Researcher: The starting design is a 79-residue minibinder against ribosomal RNA large subunit methyltransferase H from Pseudomonadota.

Target sequence: MKIQIIAVGRKMPEWVDVACSDYLKRMPRELNIQLTTIALAQRKSRVSAEQLRRQEGALILKKIPRGSFSIALDEHGKQWSSLEWSEQMERWLPEYAQVNLIIGGPEGLADQCRKACAQTIALGRMTMPHALVRVVLIEQLYRASTLLSGHPYHRE

Starting binder: GSSSDDDEDEEKIREAEKLAKELEEYLKENGSPETYEILQGILKQMKENRKNSPDDKPGREIRDALLAILKLMRKAFFR

Structure prediction before any mutation:
Amino acid sequence: MKIQIIAVGRKMPEWVDVACSDYLKRMPRELNIQLTTIALAQRKSRVSAEQLRRQEGALILKKIPRGSFSIALDEHGKQWSSLEWSEQMERWLPEYAQVNLIIGGPEGLADQCRKACAQTIALGRMTMPHALVRVVLIEQLYRASTLLSGHPYHRE
Amino acid sequence: GSSSDDDEDEEKIREAEKLAKELEEYLKENGSPETYEILQGILKQMKENRKNSPDDKPGREIRDALLAILKLMRKAFFR
Repeated sequence: MKIQIIAVGRKMPEWVDVACSDYLKRMPRELNIQLTTIALAQRKSRVSAEQLRRQEGALILKKIPRGSFSIALDEHGKQWSSLEWSEQMERWLPEYAQVNLIIGGPEGLADQCRKACAQTIALGRMTMPHALVRVVLIEQLYRASTLLSGHPYHRE
Repeated sequence: GSSSDDDEDEEKIREAEKLAKELEEYLKENGSPETYEILQGILKQMKENRKNSPDDKPGREIRDALLAILKLMRKAFFR
């Protein structure tokens, strides 16, 4: 199973890229977690926030294979504990070839992207700085992965 | 209630504030404004997350994640 993180924004501070890479290297091979970045839509004087979301959304949708399972990250979604994350990842392993975790740009996600998602989850109830979201997500996935590898009989 | 988990959570906030202060001093002379803003955002998120989600496990784990990220920032800049 592949877990594809689709995140809008390619140019991040170097420490962000290093932190993401460090956690991804520690992931168990079964999860095959990859970060795919989407270019930010160029802000021009005539382009609305909705149009920026739509441009970025079109690029996101191109990265989503048919038959894959997609989840949007949004502060209004359901928060998962590490245990809930690990339980969900266990359910995904036999059911899907690929799961997508989608982080929109600063303007948020376009409606067509939200409609492509089966679930919406939150990493917190408040907006984080955009660059921080991907680092927190990857850390949370790593934390959940340690429950998978270190606790195979937790559920009797 | 006032459990040992609440005390540990408060100590994590204090540890985060101490790390943030060290990083702030470094970033004023060596860092980008963007990294400085992220640092301030981390500390704000830890405090507001605790106010909004004091006793739930997902909220506590986000605060743990933010502290771990501060430690990674420290290692990146002081090594």

How does it sit?

Modeller: All structures and binding outcomes here are predicted rather than measured. The binder's second helix runs past target P13, W15, M126, M128 and L132. Its third stretches from the target's Q79–S82 segment, across L132, V135, V136 and E139, to Y23 and W15.

Researcher: What happens with E37D, K44R and F77Q together?

Modeller: Predicted binding is sharply reduced, and no reliable pose emerges. In the binder, E37 grazed target P129, K44 lay against target M126, and F77 against target W15. Losing that aromatic pairing could matter, but the mutations cannot be separated.

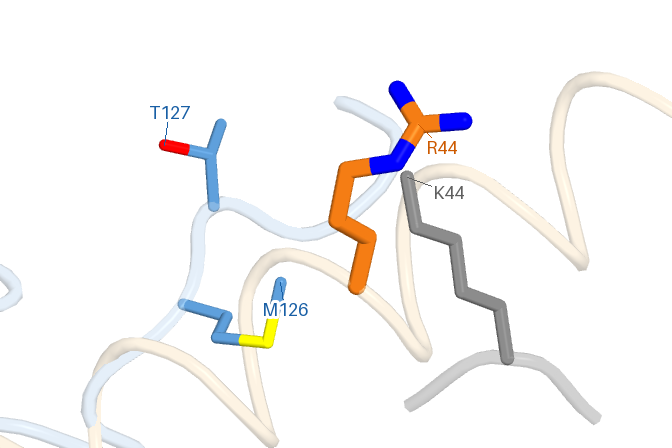
K44R near target M126 and T127, with the variant laid onto the earlier pose, the old side chain gray, the new orange and target residues blue. Each close-up shows one of several predicted models, with close polar atoms joined by dashes; some don't hold up in repeat predictions, and the text doesn't count them.

Researcher: And T35M with K57N?

Modeller: The modelled interface deteriorates severely, leaving the binder's placement uncertain. Binder T35 hydrogen-bonded to target W15, a role methionine fills poorly, while binder K57 touched target S81. Either loss could contribute.

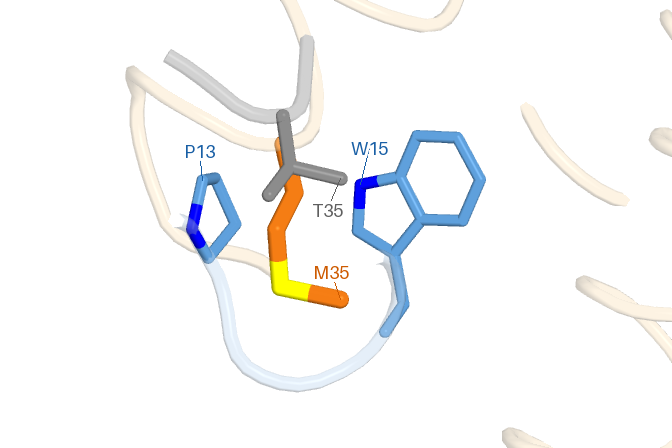
T35M beside target P13 and W15.

Researcher: What does I69K do?

Modeller: It is predicted to diminish binding drastically, with no dependable pose. Binder I69 nestled among target W15, L132, V135 and V136, and burying a charge in that hydrophobic patch is probably costly.

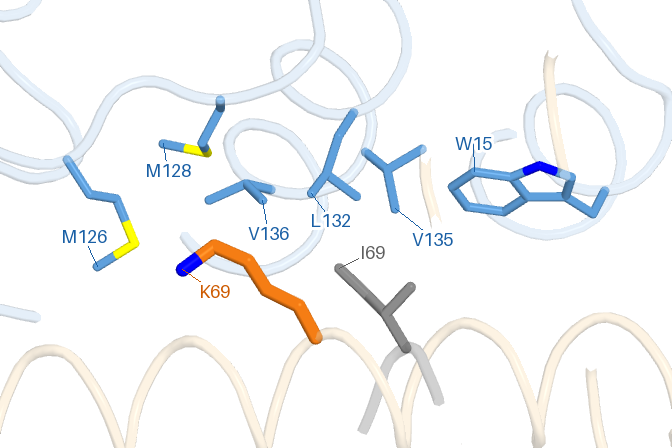
I69K among target W15, M126, M128, L132, V135 and V136.

Researcher: How about Q45E?

Modeller: Predicted binding is essentially unchanged. Glutamate has much the same shape as glutamine and rests on target M126 and M128 just as it did. The starting design remains the parent sequence.

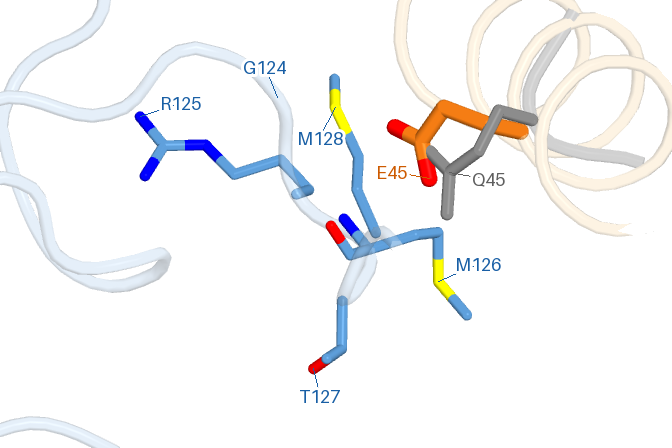
Q45E alongside target residues G124 through M128.

Researcher: What comes of P58I plus A65T?

Modeller: The modelled interface improves, and this variant becomes the parent sequence. Isoleucine keeps proline's contacts with target Q79, W80 and S81. Threonine retains alanine's contact with target E139, adds a hydrogen bond to it and reaches target V136, while binder A68 also meets E139. Threonine's hydroxyl and methyl plausibly suit this partly polar surface, though neither mutation is tested alone.

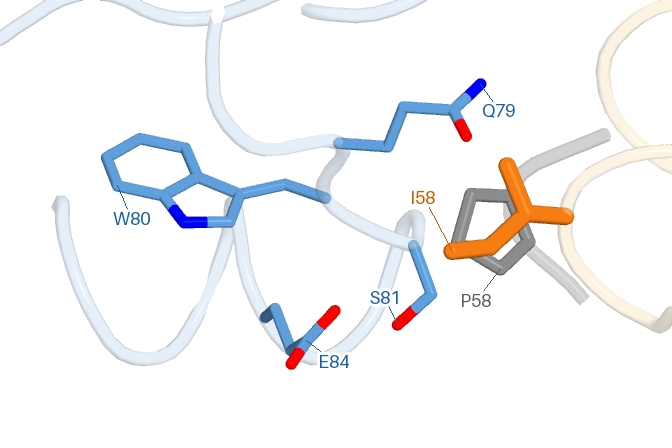
P58I next to target Q79, W80, S81 and E84.

Researcher: What about M73W?

Modeller: It is computed to be highly unfavorable and is dropped. Binder M73 lay against target W15, and with tryptophan there is no trustworthy pose. A rigid double ring may not fit where a flexible chain did.

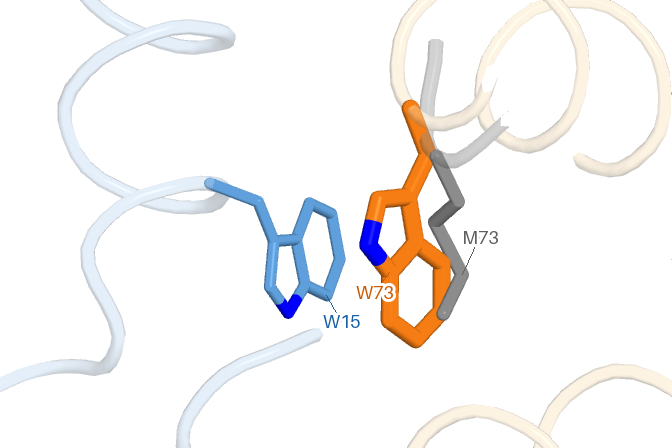
M73W beside target W15.

Researcher: And A76F?

Modeller: That is predicted to boost binding and is carried forward. Alanine only brushed target W15, whereas phenylalanine covers target E14, W15 and V18. The ring seems to bury surface that a methyl group could not reach.

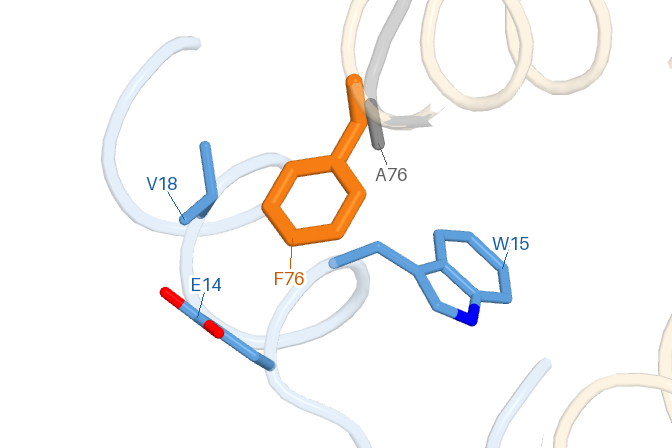
A76F with target E14, W15 and V18.

Researcher: How does T35N fare?

Modeller: Predicted binding is improved, so it joins the parent sequence. Asparagine keeps threonine's hydrogen bond to target W15 without the packing. Binder I38 also loses contact with target L132, and binder T65 loses a hydrogen bond to target Q140, so the contacts do not explain the gain.

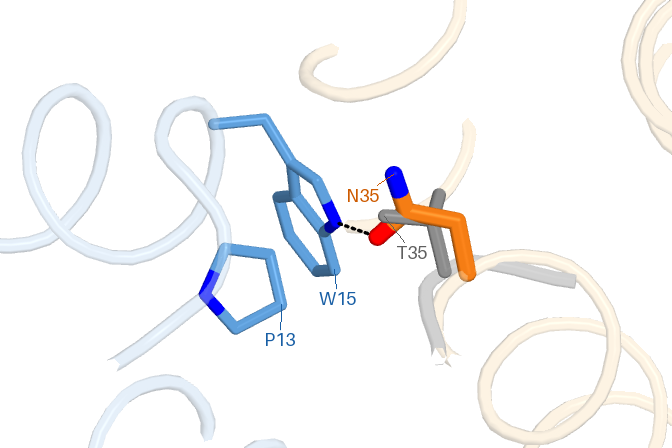
T35N near target P13 and W15.

Researcher: What is the effect of L66F?

Modeller: It is computed to be unfavorable and is set aside. Leucine skimmed target V136, while phenylalanine presses on target L132, and binder T65 regains its bond to target Q140. These added contacts leave the decline unexplained.

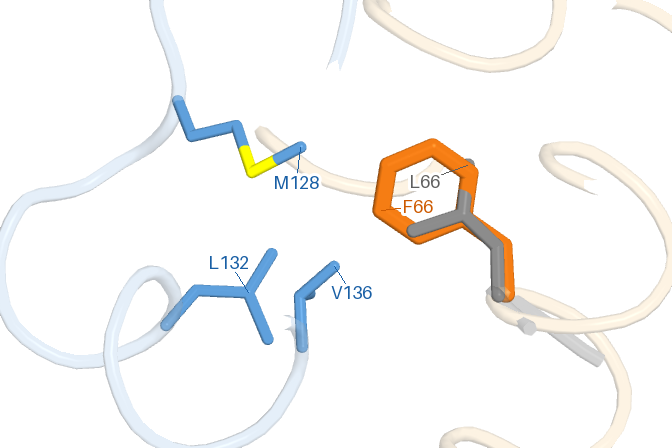
L66F facing target M128, L132 and V136.

Researcher: Suppose L66F comes with G41S and N49L?

Modeller: The modelled interface improves, and all three mutations enter the parent sequence. Serine settles on target P129, which glycine scarcely reached. Binder position 49 has no lasting target contact before or after, and F66 only brushes target M128, L132 and V136. Binder I38 picks up target P129 and L132, and the backbone of binder D64 hydrogen-bonds to target R143. Since L66F alone was a predicted setback, G41S, N49L or the combination presumably supplies the benefit.

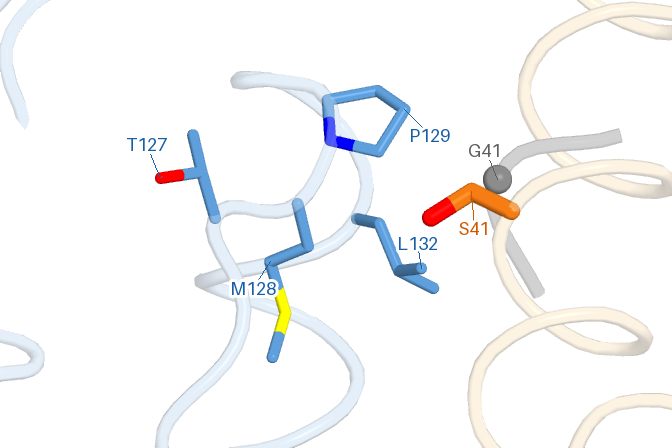
G41S near target T127, M128, P129 and L132.

Researcher: What does A68W do?

Modeller: Predicted binding is greatly reduced, and the parent sequence stands. Alanine sat against target E139, but tryptophan lies on target A19 and Y23. Some contacts form elsewhere, yet binder K44 and E48 leave target M126, and the bond to target R143 disappears. The bulky ring may unsettle the wider fit.

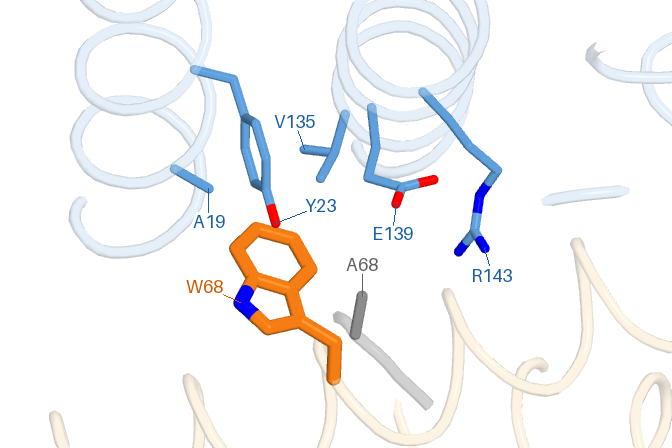
A68W with target A19, Y23, V135, E139 and R143.

Researcher: And I69Y?

Modeller: The modelled interface deteriorates badly, so isoleucine stays. The pose shifts: tyrosine keeps target L132 and V136 but trades W15 and V135 for M126 and M128. Binder I38 and I42 lose their hydrophobic contacts with target L132, despite a new salt bridge from binder E61 to target R125. Tyrosine appears too large for the original seat.

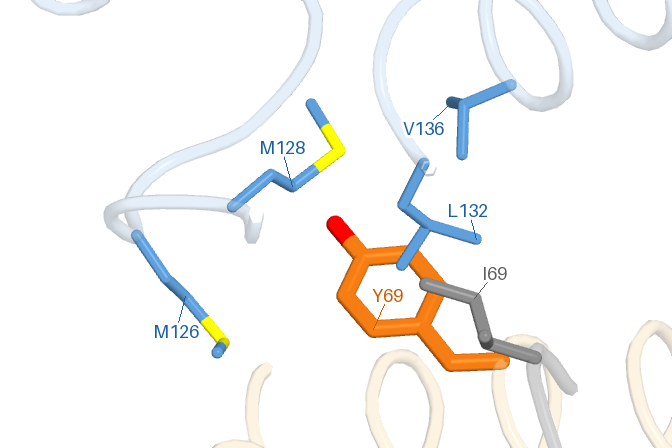
I69Y near target M126, M128, L132 and V136, with the old binder laid onto the new pose.

Researcher: How do E61S and M73F fare together?

Modeller: They are predicted to diminish binding substantially, and neither is kept. Serine preserves glutamate's contacts with target S81 and S82, including the hydrogen bonds to S82, and phenylalanine touches target W15 as methionine did. The contacts offer no clear cause. Poor tolerance of rings at binder position 73 would fit M73W too, but E61S may contribute.

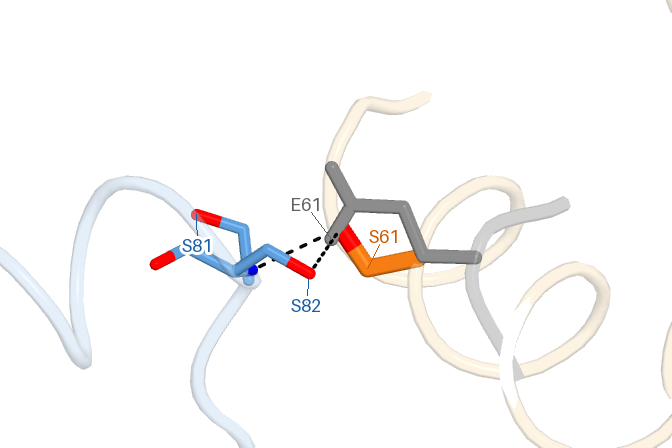
E61S beside target S81 and S82.

Researcher: What about Q45E, I69V and L72I?

Modeller: Predicted binding is reduced, so the variant is dropped. Binder E45 extends from target M126 to G124 and M128 and hydrogen-bonds to the backbone of R125 and M126. Binder I72 adds target W15 and A19 to Y23. However, the shorter V69 loses target L132 and V136, and binder E61 and F76 stop packing against target S82 and V18, respectively. Q45E was neutral in an earlier background, which casts suspicion on the other two.

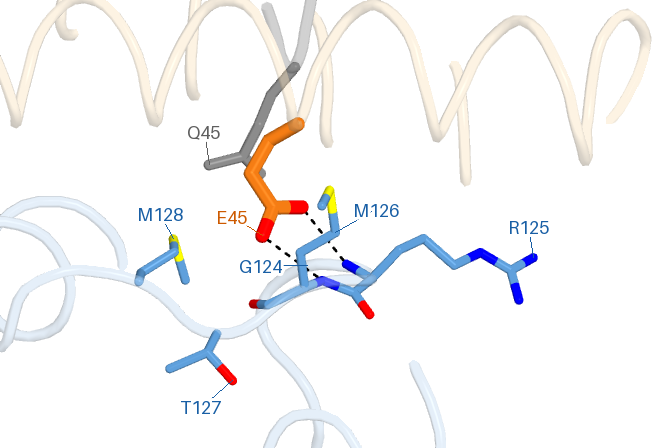
Q45E along target G124, R125, M126, T127 and M128.

Researcher: And I62Q?

Modeller: It leaves predicted binding about the same and is not adopted. By this stage, isoleucine only grazes target Q79, L123, G124 and Q140. Glutamine hydrogen-bonds to Q79 and the L123 backbone, perhaps merely replacing bonds to water.

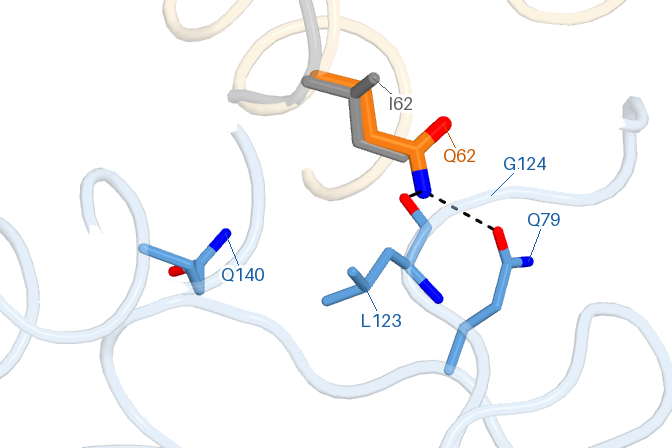
I62Q among target Q79, L123, G124 and Q140.

Researcher: What if I62Q is combined with G31P and A68T?

Modeller: The combination is computed to be neutral, and the parent sequence stays. Binder loop position 31 makes no stable target contact either way, and Q62 bonds to target Q79. T68 trades alanine's packing on target E139 for glancing contacts with Y23, E139, R143 and Y153. Binder T65 replaces D64 in bonding to target R143, and other gains and losses may cancel.

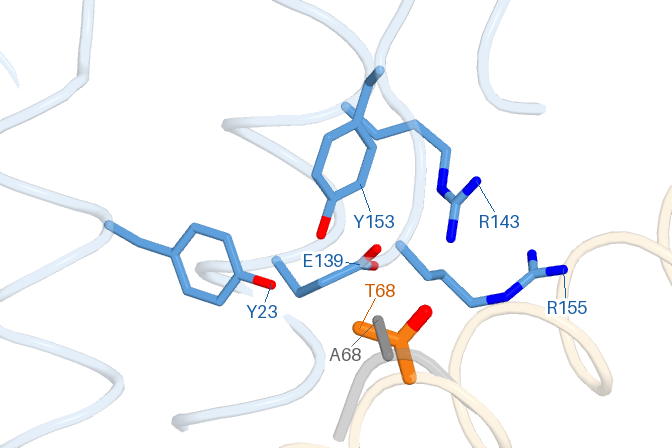
A68T near target Y23, E139, R143, Y153 and R155.

Researcher: What does G59A do?

Modeller: Predicted binding is effectively unchanged, so glycine remains. Alanine generally suits helices better, but neither residue holds a contact with the target.

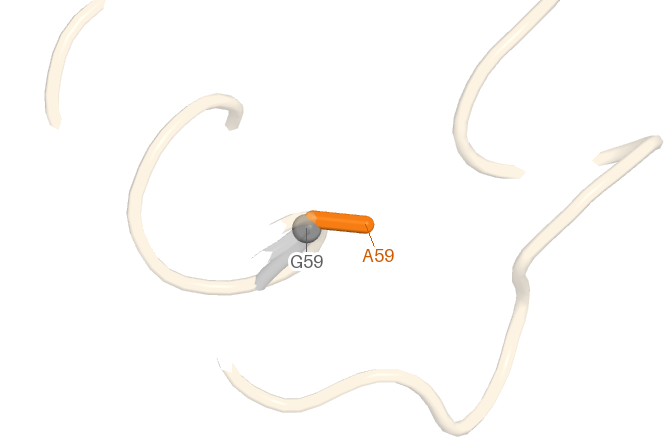
G59A, with no target residue close enough to be drawn.

Researcher: And I69V with F77V?

Modeller: The pair is computed to be strongly unfavorable and is discarded. Binder V69 keeps target W15, V135 and V136 but loses L132, and V77 still touches W15 with a smaller side chain. Despite some gains elsewhere, packing is lost at target W80, S82 and E14. Trimming both side chains may leave the hydrophobic face underfilled, though their shares are unknown.

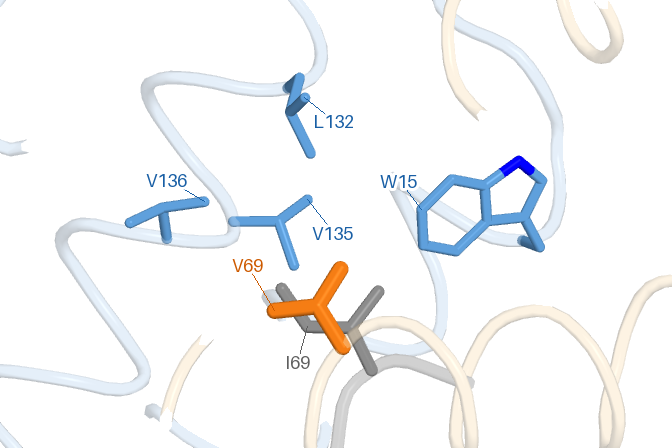
I69V with target W15, L132, V135 and V136.

Researcher: Which design comes out best overall?

Modeller: The one carrying T35N, G41S, N49L, P58I, A65T, L66F and A76F. Its predicted binding is greatly improved over the start, and its interface is modelled with confidence.

Final binder: GSSSDDDEDEEKIREAEKLAKELEEYLKENGSPENYEILQSILKQMKELRKNSPDDKIGREIRDTFLAILKLMRKFFFR

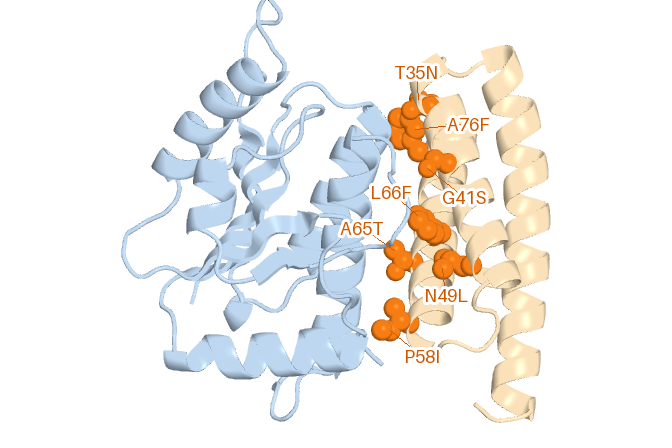
The final complex, with the target pale blue, the binder pale orange and side chains that differ from the start as orange spheres.

Researcher: What does this target want from a binder?

Modeller: The predictions favor closely fitted hydrophobic side chains over target W15, L132, V135 and V136. On the binder, that means isoleucine at 69, flexible methionine at 73 and phenylalanine at 76, with I38, I42 and F77 retained around them. They favor asparagine at binder position 35, hydrogen-bonding to target W15, and a small residue at 68 by target E139. Binder T65 bonding to that glutamate, S41 against target P129 and I58 against target Q79–S81 are supported only in combinations. Binder positions 45, 59 and 62 tolerate the substitutions tried.

The predictions argue against lysine or tyrosine at binder position 69 and tryptophan at 68 or 73. Valine at 69, phenylalanine at 73 and smaller residues at 77 are also suspect, though never isolated. Extra contacts or hydrogen bonds do not by themselves ensure better predicted binding.